# Reading nanobody edits against TsaE

The target is TsaE from Bacteroidota, a protein involved in making the tRNA modification threonylcarbamoyladenosine. The site spans helices and neighbouring loops, mixing charged, polar and hydrophobic side chains.

Target sequence: MEWIFSLENIEEAAGALLQHTGSTGVIAFYGQMGAGKTTFIKTLCQVLGTEDWVNSPSFALVNEYLSSEGIPIYHFDFYRIKNIQEALDMGCTEYFETPGTLSLVEWPELITSLLPPDTWRATLEVLPSGERKLTVSRG

Starting binder, a 116-residue nanobody: QLQLVESGGGLVQAGGSMRLSCAASGTSLSLLFGWHRQAPGKQRELVAKINVLYTVPDDSVKGRFTISRDNTKNTVYLQMNSLKVEDTAVYYCAAKPYGTEEDPYWGQGTQVTVSS

This is the structural model for those sequences.
């Protein structure tokens, strides 16, 4: 699946991703700094009906949200980890293995061996036009 | 600058219906929309919100109010049926760009008065 979008239609791109992947499981986001991964993840949370002000404990590696349908959503950002052990110590594999939840992972390259085999790979790239190309595959 | 203009309010008899409109202008950004209301002496409360996947009416109005959006996604509507006196309030349209942490933009509000 591929989708070309801008901030003018980012809502539709997020909806299309969710229709393709479903609203549970693990989605790992790839792309260079500045490609818009965090903006896209926030849009996904908003489309799933989370409240922006829901106060999850703000620890360095994971933020927690709740969808309007009651699905827990976990946003991981591994940009600042020094090694894979830091991800293991915070228990990220327990989050990935919990049924009925959604894990959205930024900077998954640093924890590749910890990702479940059925993880969705979402790659975001900046096109010459300034638009974004979202490519999604399993595995 | 994003601007929101509500319309469609007024006086209506209990049991009646009314349709509110909110027109957004001044941006090309994709927007998350919602309707809120504030009754005299009460806090502003969410009534309904809409996005590409679904609508979420508040429990207090479920089955009576329906939010919808036009084909251009520049205008949202609130269809209010089976109106009750307790629905009397100023109704506000709210919107914010997706993917940001900005506070919502608000319209000026439109008065809905339900008489018995």
């Amino acid at each position: 699946m591929e989708w070309i979008f801008s901030l003018e239609n980012i809502e539709e791109a997020a909806g299309a991703l969710l229709q393709h992947t479903g609203s549970t499981g693990v989605i790992a986001f790839y792309g260079q700094m500045g490609a818009g991964k965090t903006t896209f993840i926030k849009t996904l949370c908003q489309v799933l009906g989370t409240e922006d002000w829901v106060n999850s404990p703000s620890f360095a590696l994971v933020n927690e949200y709740l969808s309007s349908e009651g699905i827990p959503i976990y946003h991981f950002d591994f940009y600042r980890i020094k090694n894979i052990q830091e991800a293991l110590d915070m228990g990220c594999t327990e989050y990935f293995e919990t049924p009925g939840t959604l894990s959205l992972v930024e900077w998954p390259e640093l924890i590749t061996s910890l990702l479940p085999p059925d993880t969705w790979r979402a790659t975001l790239e900046v096109l010459p036009s300034g638009e974004r190309k979202l490519t999604v595959s399993r595995g | 600058q994003l601007q929101l203009v509500e319309s469609g309010g007024g006086l209506v008899q209990a049991g009646g219906s009314m349709r509110l409109s909110c027109a957004a202008s001044g941006t090309s950004l994709s927007l998350l929309f919602g309707w809120h209301r504030q009754a005299p002496g009460k806090q502003r409360e969410l009534v309904a919100k809409i996005n590409v996947l679904y609508t979420v009416p508040d429990d207090s109005v479920k089955g009576r109010f329906t939010i919808s959006r036009d084909n251009t996604k520049n205008t949202v509507y609130l269809q209010m049926n089976s109106l009750k006196v307790e629905d009397t309030a100023v109704y506000y349209c709210a919107a914010k760009p997706y993917g940001t942490e900005e506070d919502p933009y608000w319209g000026q509000g439109t008065q809905v008065t339900v008489s018995s």

Residues are numbered sequentially along each chain, not by an antibody scheme. All structures and binding effects here are computed, not measured.

## 1. Candidate p.Asn51Tyr

In CDR2, binder Asn51 rests against target Val47 and hydrogen-bonds to its backbone. Before p.Asn51Tyr goes on an order sheet, is it expected to hurt binding?

Yes, predicted binding suffers greatly, and the starting design stays. No reliable pose emerges, so the new contacts are unknown. The ring may be too large for this spot.

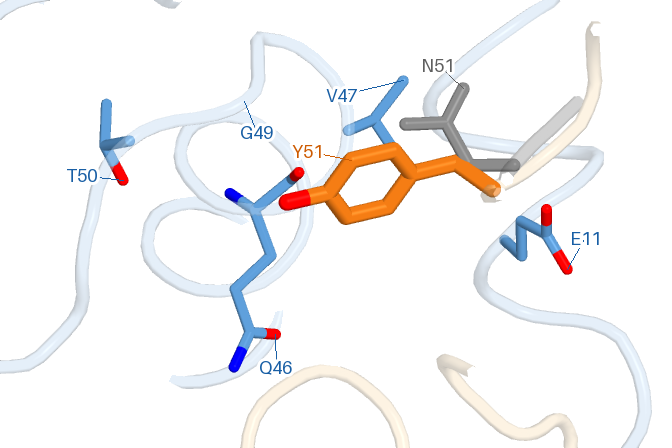
The p.Asn51Tyr variant is laid onto the earlier pose, with the old side chain gray, the new one orange, and target residues including Gln46, Val47 and Gly49 blue. Throughout, dashed lines are the polar contacts of just the one model drawn; the discussion ignores those that don't recur across predictions.

## 2. Candidate p.Asn51Thr

Is p.Asn51Thr, which replaces the same binder asparagine beside target Val47, favourable or unfavourable?

It is strongly favourable in the prediction and becomes the best design so far. Thr51 keeps both the packing and the hydrogen bond, so the contacts alone do not explain the gain. A compact, branched side chain may hold them more snugly.

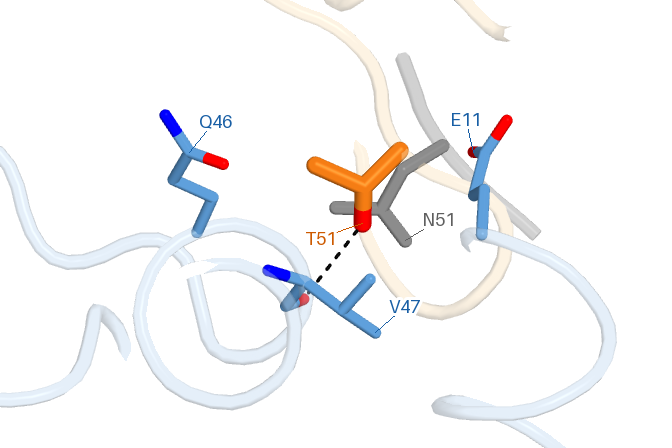
The p.Asn51Thr edit is shown with target Glu11, Gln46 and Val47.

## 3. Candidate p.Tyr54Val

Binder Tyr54, in CDR2, now lies against target Leu48 and Glu69. How does p.Tyr54Val alter the interaction?

The modelled interaction is enhanced, and the edit is carried forward. Val54 only grazes target Val47, Leu48, Gly49 and Ser68. Shedding the ring perhaps lets the rest of the loop settle better.

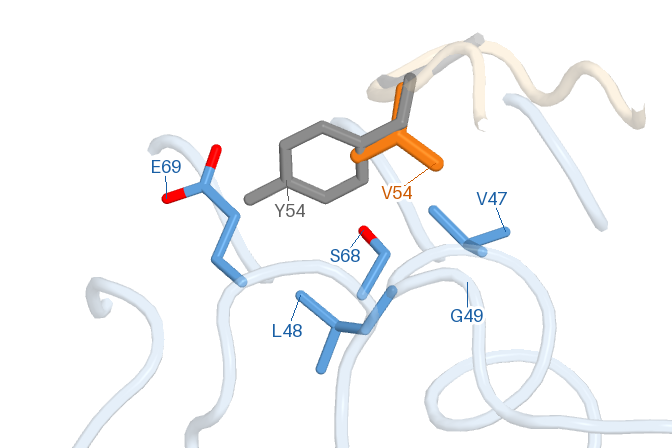
The p.Tyr54Val edit is shown with target Val47, Leu48, Gly49, Ser68 and Glu69.

## 4. Candidate p.Glu101Asp

In CDR3, binder Glu101 leans on target Lys42 and forms a salt bridge with it. Is p.Glu101Asp deleterious to binding?

No, it is predicted to be neutral, and the best design so far is unchanged. Asp101 loses the packing but keeps the salt bridge, suggesting that glutamate's extra length adds little.

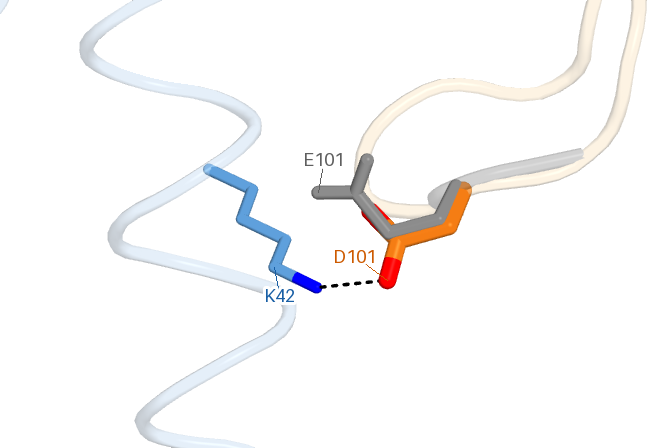
The p.Glu101Asp edit is shown with target Lys42.

## 5. Candidate p.Tyr98Ile

Binder Tyr98, in CDR3, hydrogen-bonds to target Glu11 and nestles against Glu11, Thr43, Gln46 and Val47. Would p.Tyr98Ile hurt binding?

Yes, computed binding suffers badly, so Tyr98 stays. The variant cannot be placed with confidence. Isoleucine lacks both the broad ring and the hydroxyl, which probably let tyrosine span two helical stretches of the target.

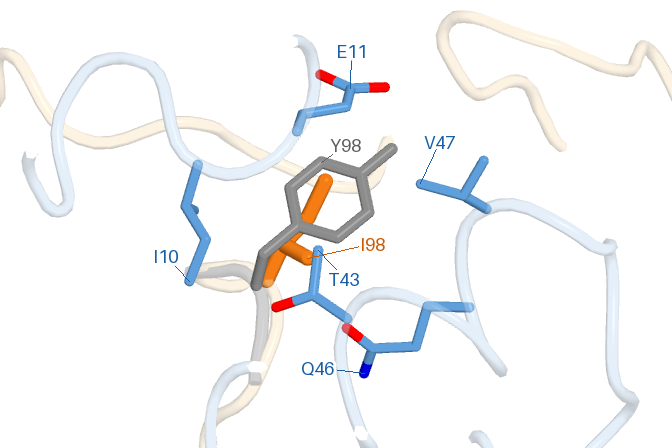
The p.Tyr98Ile edit is shown with target Ile10, Glu11, Thr43, Gln46 and Val47.

## 6. Candidate p.Gly99Tyr

Next along CDR3, binder Gly99 hydrogen-bonds through its backbone to target Thr43 and Gln46. Is p.Gly99Tyr favourable or unfavourable?

The prediction is unfavourable, and glycine is retained. Tyr99 reaches target Leu7 and Thr39, but the backbone hydrogen bonds disappear. Having no side chain likely lets glycine bring the loop close to the helix, an advantage the new packing does not seem to repay.

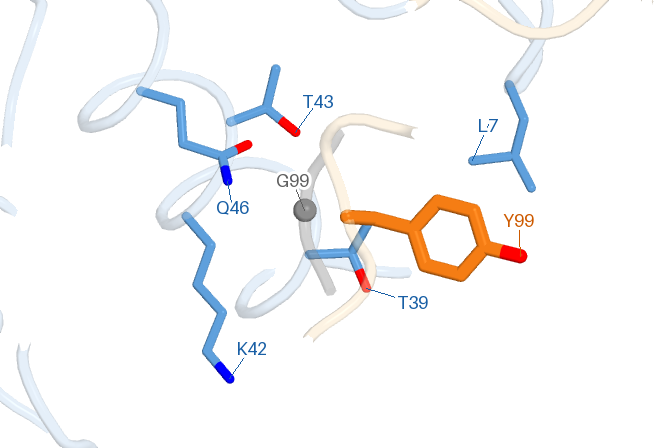
The p.Gly99Tyr edit is shown with target Leu7, Thr39, Thr43 and Gln46.

## 7. Candidate p.Thr51Glu

Binder Thr51 touches target Val47 and hydrogen-bonds to its backbone. What does p.Thr51Glu do to the interaction?

The predicted interaction is sharply diminished, and Thr51 remains. There is no dependable pose to inspect. Glutamate is longer, costly to bury, and unable in its charged form to donate a hydrogen bond to a backbone carbonyl. Together with the tyrosine result, this suggests a tight space suited to a small, neutral donor.

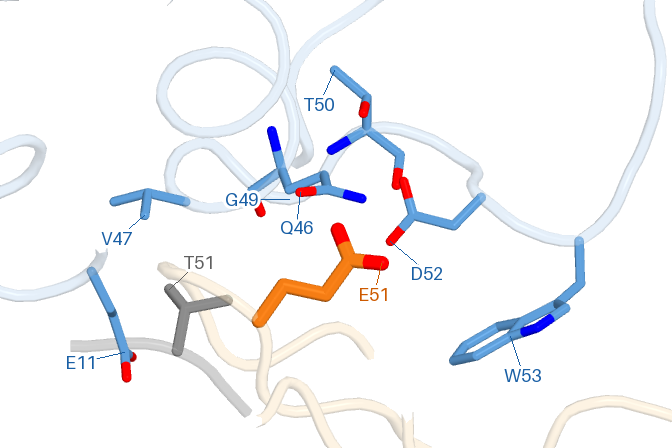
The p.Thr51Glu variant is laid onto the earlier pose, near target Glu11, Gln46, Val47 and Asp52.

## 8. Candidate p.Lys49Arg

Binder Lys49, in CDR2, meets target Gly49 and hydrogen-bonds to the backbone of target Thr50. Is p.Lys49Arg deleterious?

No, it is computed to be neutral, and lysine stays. Arg49 only brushes target Thr50 and Glu51, so the lysine's contacts with this loop probably contribute little.

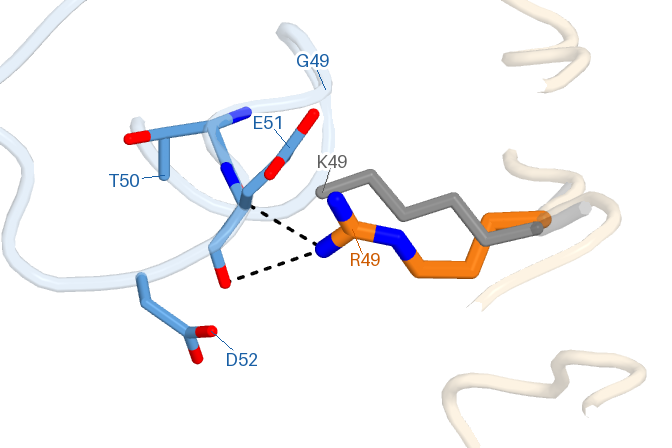
The p.Lys49Arg edit is shown with target Gly49, Thr50, Glu51 and Asp52.

## 9. Candidate p.Pro57Tyr/p.Glu101Asp

Binder Pro57, in CDR2, has no lasting contact with the target, while binder Glu101 packs and pairs with target Lys42. Before ordering p.Pro57Tyr/p.Glu101Asp, should one expect binding to suffer?

No, the pair is predicted to help, and both edits enter the best design so far. Asp101 keeps the salt bridge, Tyr57 makes no persistent contact, and binder Val56 stops touching target Ser68.

Because p.Glu101Asp alone is neutral on the same background, the gain probably comes from p.Pro57Tyr or from the combination. The contacts do not explain it, though replacing proline could change the loop's shape.

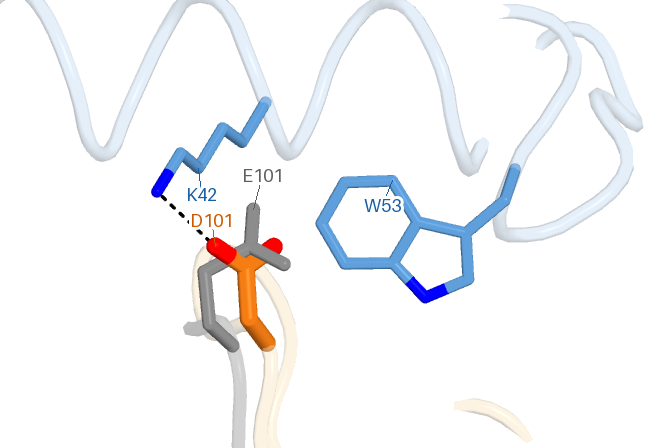
The p.Glu101Asp edit of this pair is shown with target Lys42 and Trp53.

## 10. Candidate p.Leu29Ile/p.Leu53Glu

Binder Leu29, in CDR1, sits against target Leu7, and binder Leu53, in CDR2, covers target Gly15, Leu18, Gln19 and Val47. Is p.Leu29Ile/p.Leu53Glu favourable or unfavourable?

Neither; it looks neutral in the prediction and is not adopted. Ile29 still meets Leu7, Glu53 keeps Leu18 and Val47, and binder Ser30 loses its packing with target Glu8. Isoleucine and glutamate's carbon stem may preserve enough nonpolar contact, although opposing effects could also cancel.

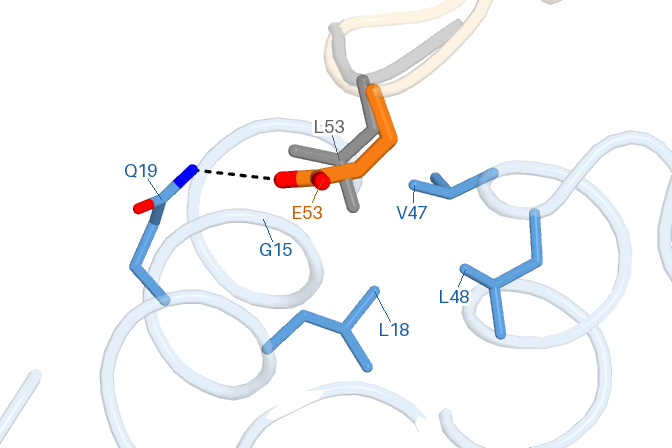
The p.Leu53Glu edit is shown with target Gly15, Leu18, Gln19 and Val47.

## 11. Candidate p.Leu53Ala

Binder Leu53 again starts against target Gly15, Leu18, Gln19 and Val47. How does p.Leu53Ala alter the interaction?

It leaves the modelled interaction about the same, so leucine stays. Ala53 touches only Val47, while binder Lys96 gains a salt bridge to target Asp52. Either the leucine's wider packing matters little, as the previous candidate also suggests, or the new bridge compensates.

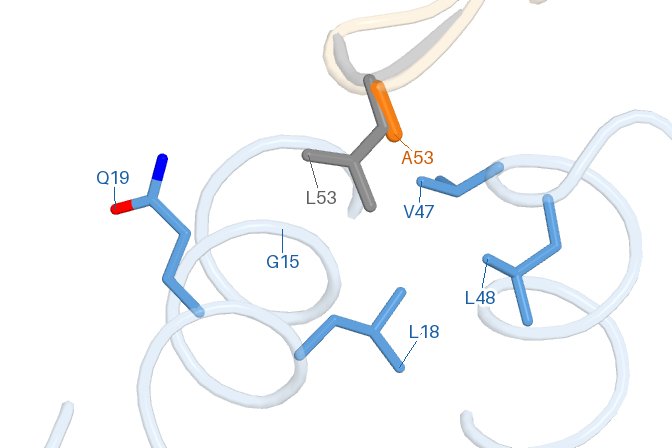
The p.Leu53Ala edit is shown with target Gly15, Leu18, Gln19 and Val47.

## 12. Candidate p.Tyr98Arg/p.Thr100Tyr

Binder Tyr98 links target Glu11 with Thr43, Gln46 and Val47, and the backbone of binder Thr100 hydrogen-bonds to Gln46. Is p.Tyr98Arg/p.Thr100Tyr deleterious?

Yes, it is predicted to be severely deleterious, and neither edit is kept. No trustworthy pose is found. Losing Tyr98 is a plausible cause given candidate 5, but added bulk at position 100 is never tested separately.

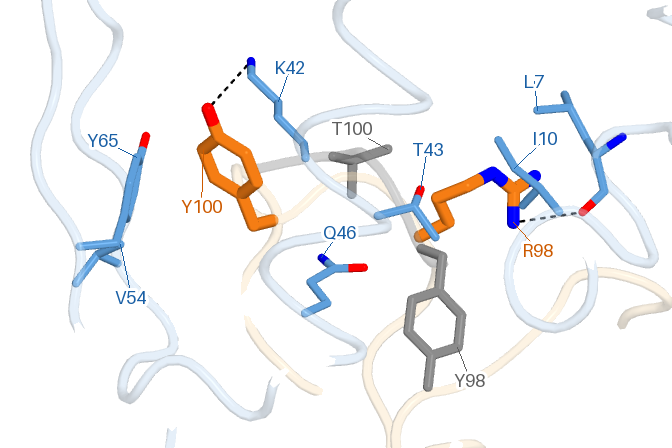
The p.Tyr98Arg/p.Thr100Tyr edits are shown with target residues including Leu7, Lys42, Thr43 and Gln46.

## 13. Candidate p.Ser28Tyr

In CDR1, binder Ser28 touches target Glu8 and hydrogen-bonds to it. Does p.Ser28Tyr hurt binding?

No, the computed effect is essentially neutral, and serine remains. Tyr28 lies against Glu8 without the hydrogen bond, and binder Ser30 loses its packing there. The ring may offset those losses, or they may simply cost little.

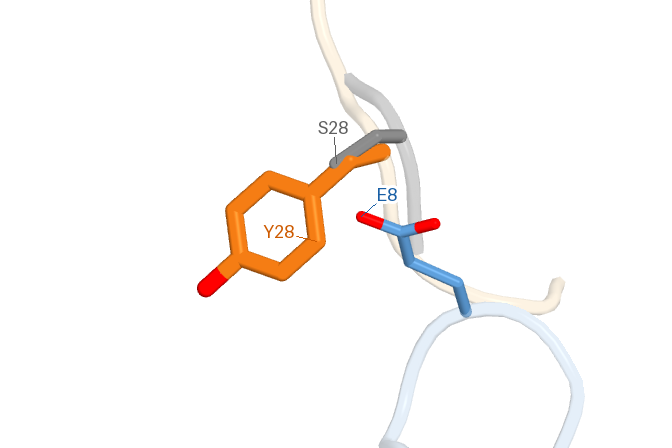
The p.Ser28Tyr edit is shown with target Glu8.

## 14. Candidate p.Asp101Asn

Binder Asp101 forms a salt bridge with target Lys42. Is p.Asp101Asn favourable or unfavourable?

Neither; predicted binding is about the same, and aspartate stays. Asn101 hydrogen-bonds to Lys42 instead, suggesting that a polar partner suffices without a negative charge.

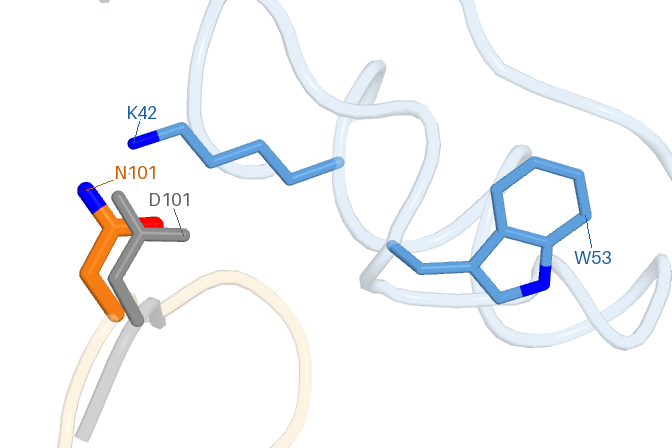
The p.Asp101Asn edit is shown with target Lys42 and Trp53.

## 15. Candidate p.Leu32Asn

Binder Leu32, in CDR1, presses against target Gln46. How does p.Leu32Asn change the interaction?

The predicted interaction is diminished, so leucine is kept. Asn32 scarcely reaches Gln46, and contacts around target Glu11 rearrange. Binder Val52 and Tyr98 lose their hydrogen bonds to it and Arg69 its salt bridge, while binder Ser30 gains a hydrogen bond and Lys73 a salt bridge. Leucine's nonpolar bulk may therefore help seat the whole binder.

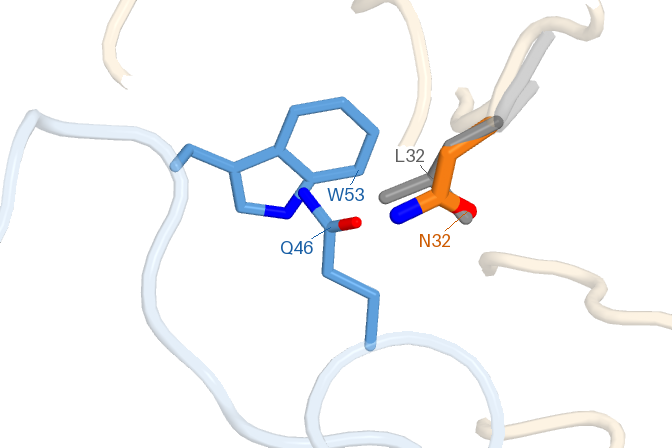
The p.Leu32Asn edit is shown with target Gln46 and Trp53.

## The overall best and what TsaE wants

Candidate 9 is the best overall. It carries p.Asn51Thr/p.Tyr54Val/p.Pro57Tyr/p.Glu101Asp, has a confidently modelled interface, and is predicted to bind far better than the start.

Final sequence: QLQLVESGGGLVQAGGSMRLSCAASGTSLSLLFGWHRQAPGKQRELVAKITVLVTVYDDSVKGRFTISRDNTKNTVYLQMNSLKVEDTAVYYCAAKPYGTDEDPYWGQGTQVTVSS

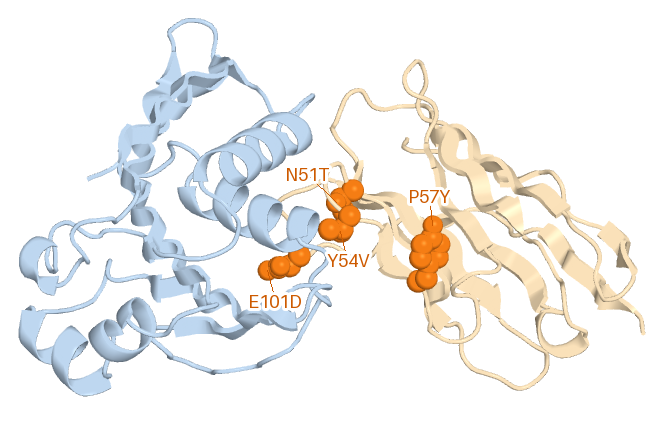
The final complex shows the target in pale blue and the binder in pale orange, with side chains that differ from the start as orange spheres.

The predictions favour a binder centred on target Glu11, Thr43, Gln46 and Val47. On the binder, that means a small, neutral hydrogen-bond donor at 51, with threonine the best tried, plus tyrosine at 98, glycine at 99 and hydrophobic leucine at 32. Binder Ser30, Val52, Arg69 and Thr100 add polar contacts, though none is edited alone.

Valine is preferred to tyrosine at binder position 54, and Tyr57 alongside Asp101 appears to help indirectly. Positions 28, 29, 49 and 53 tolerate the edits tried, and 101 accepts an acid or an amide facing target Lys42.

The predictions argue against a bulky or acidic residue at 51, replacing Tyr98, a large side chain at 99, and a small polar one at 32.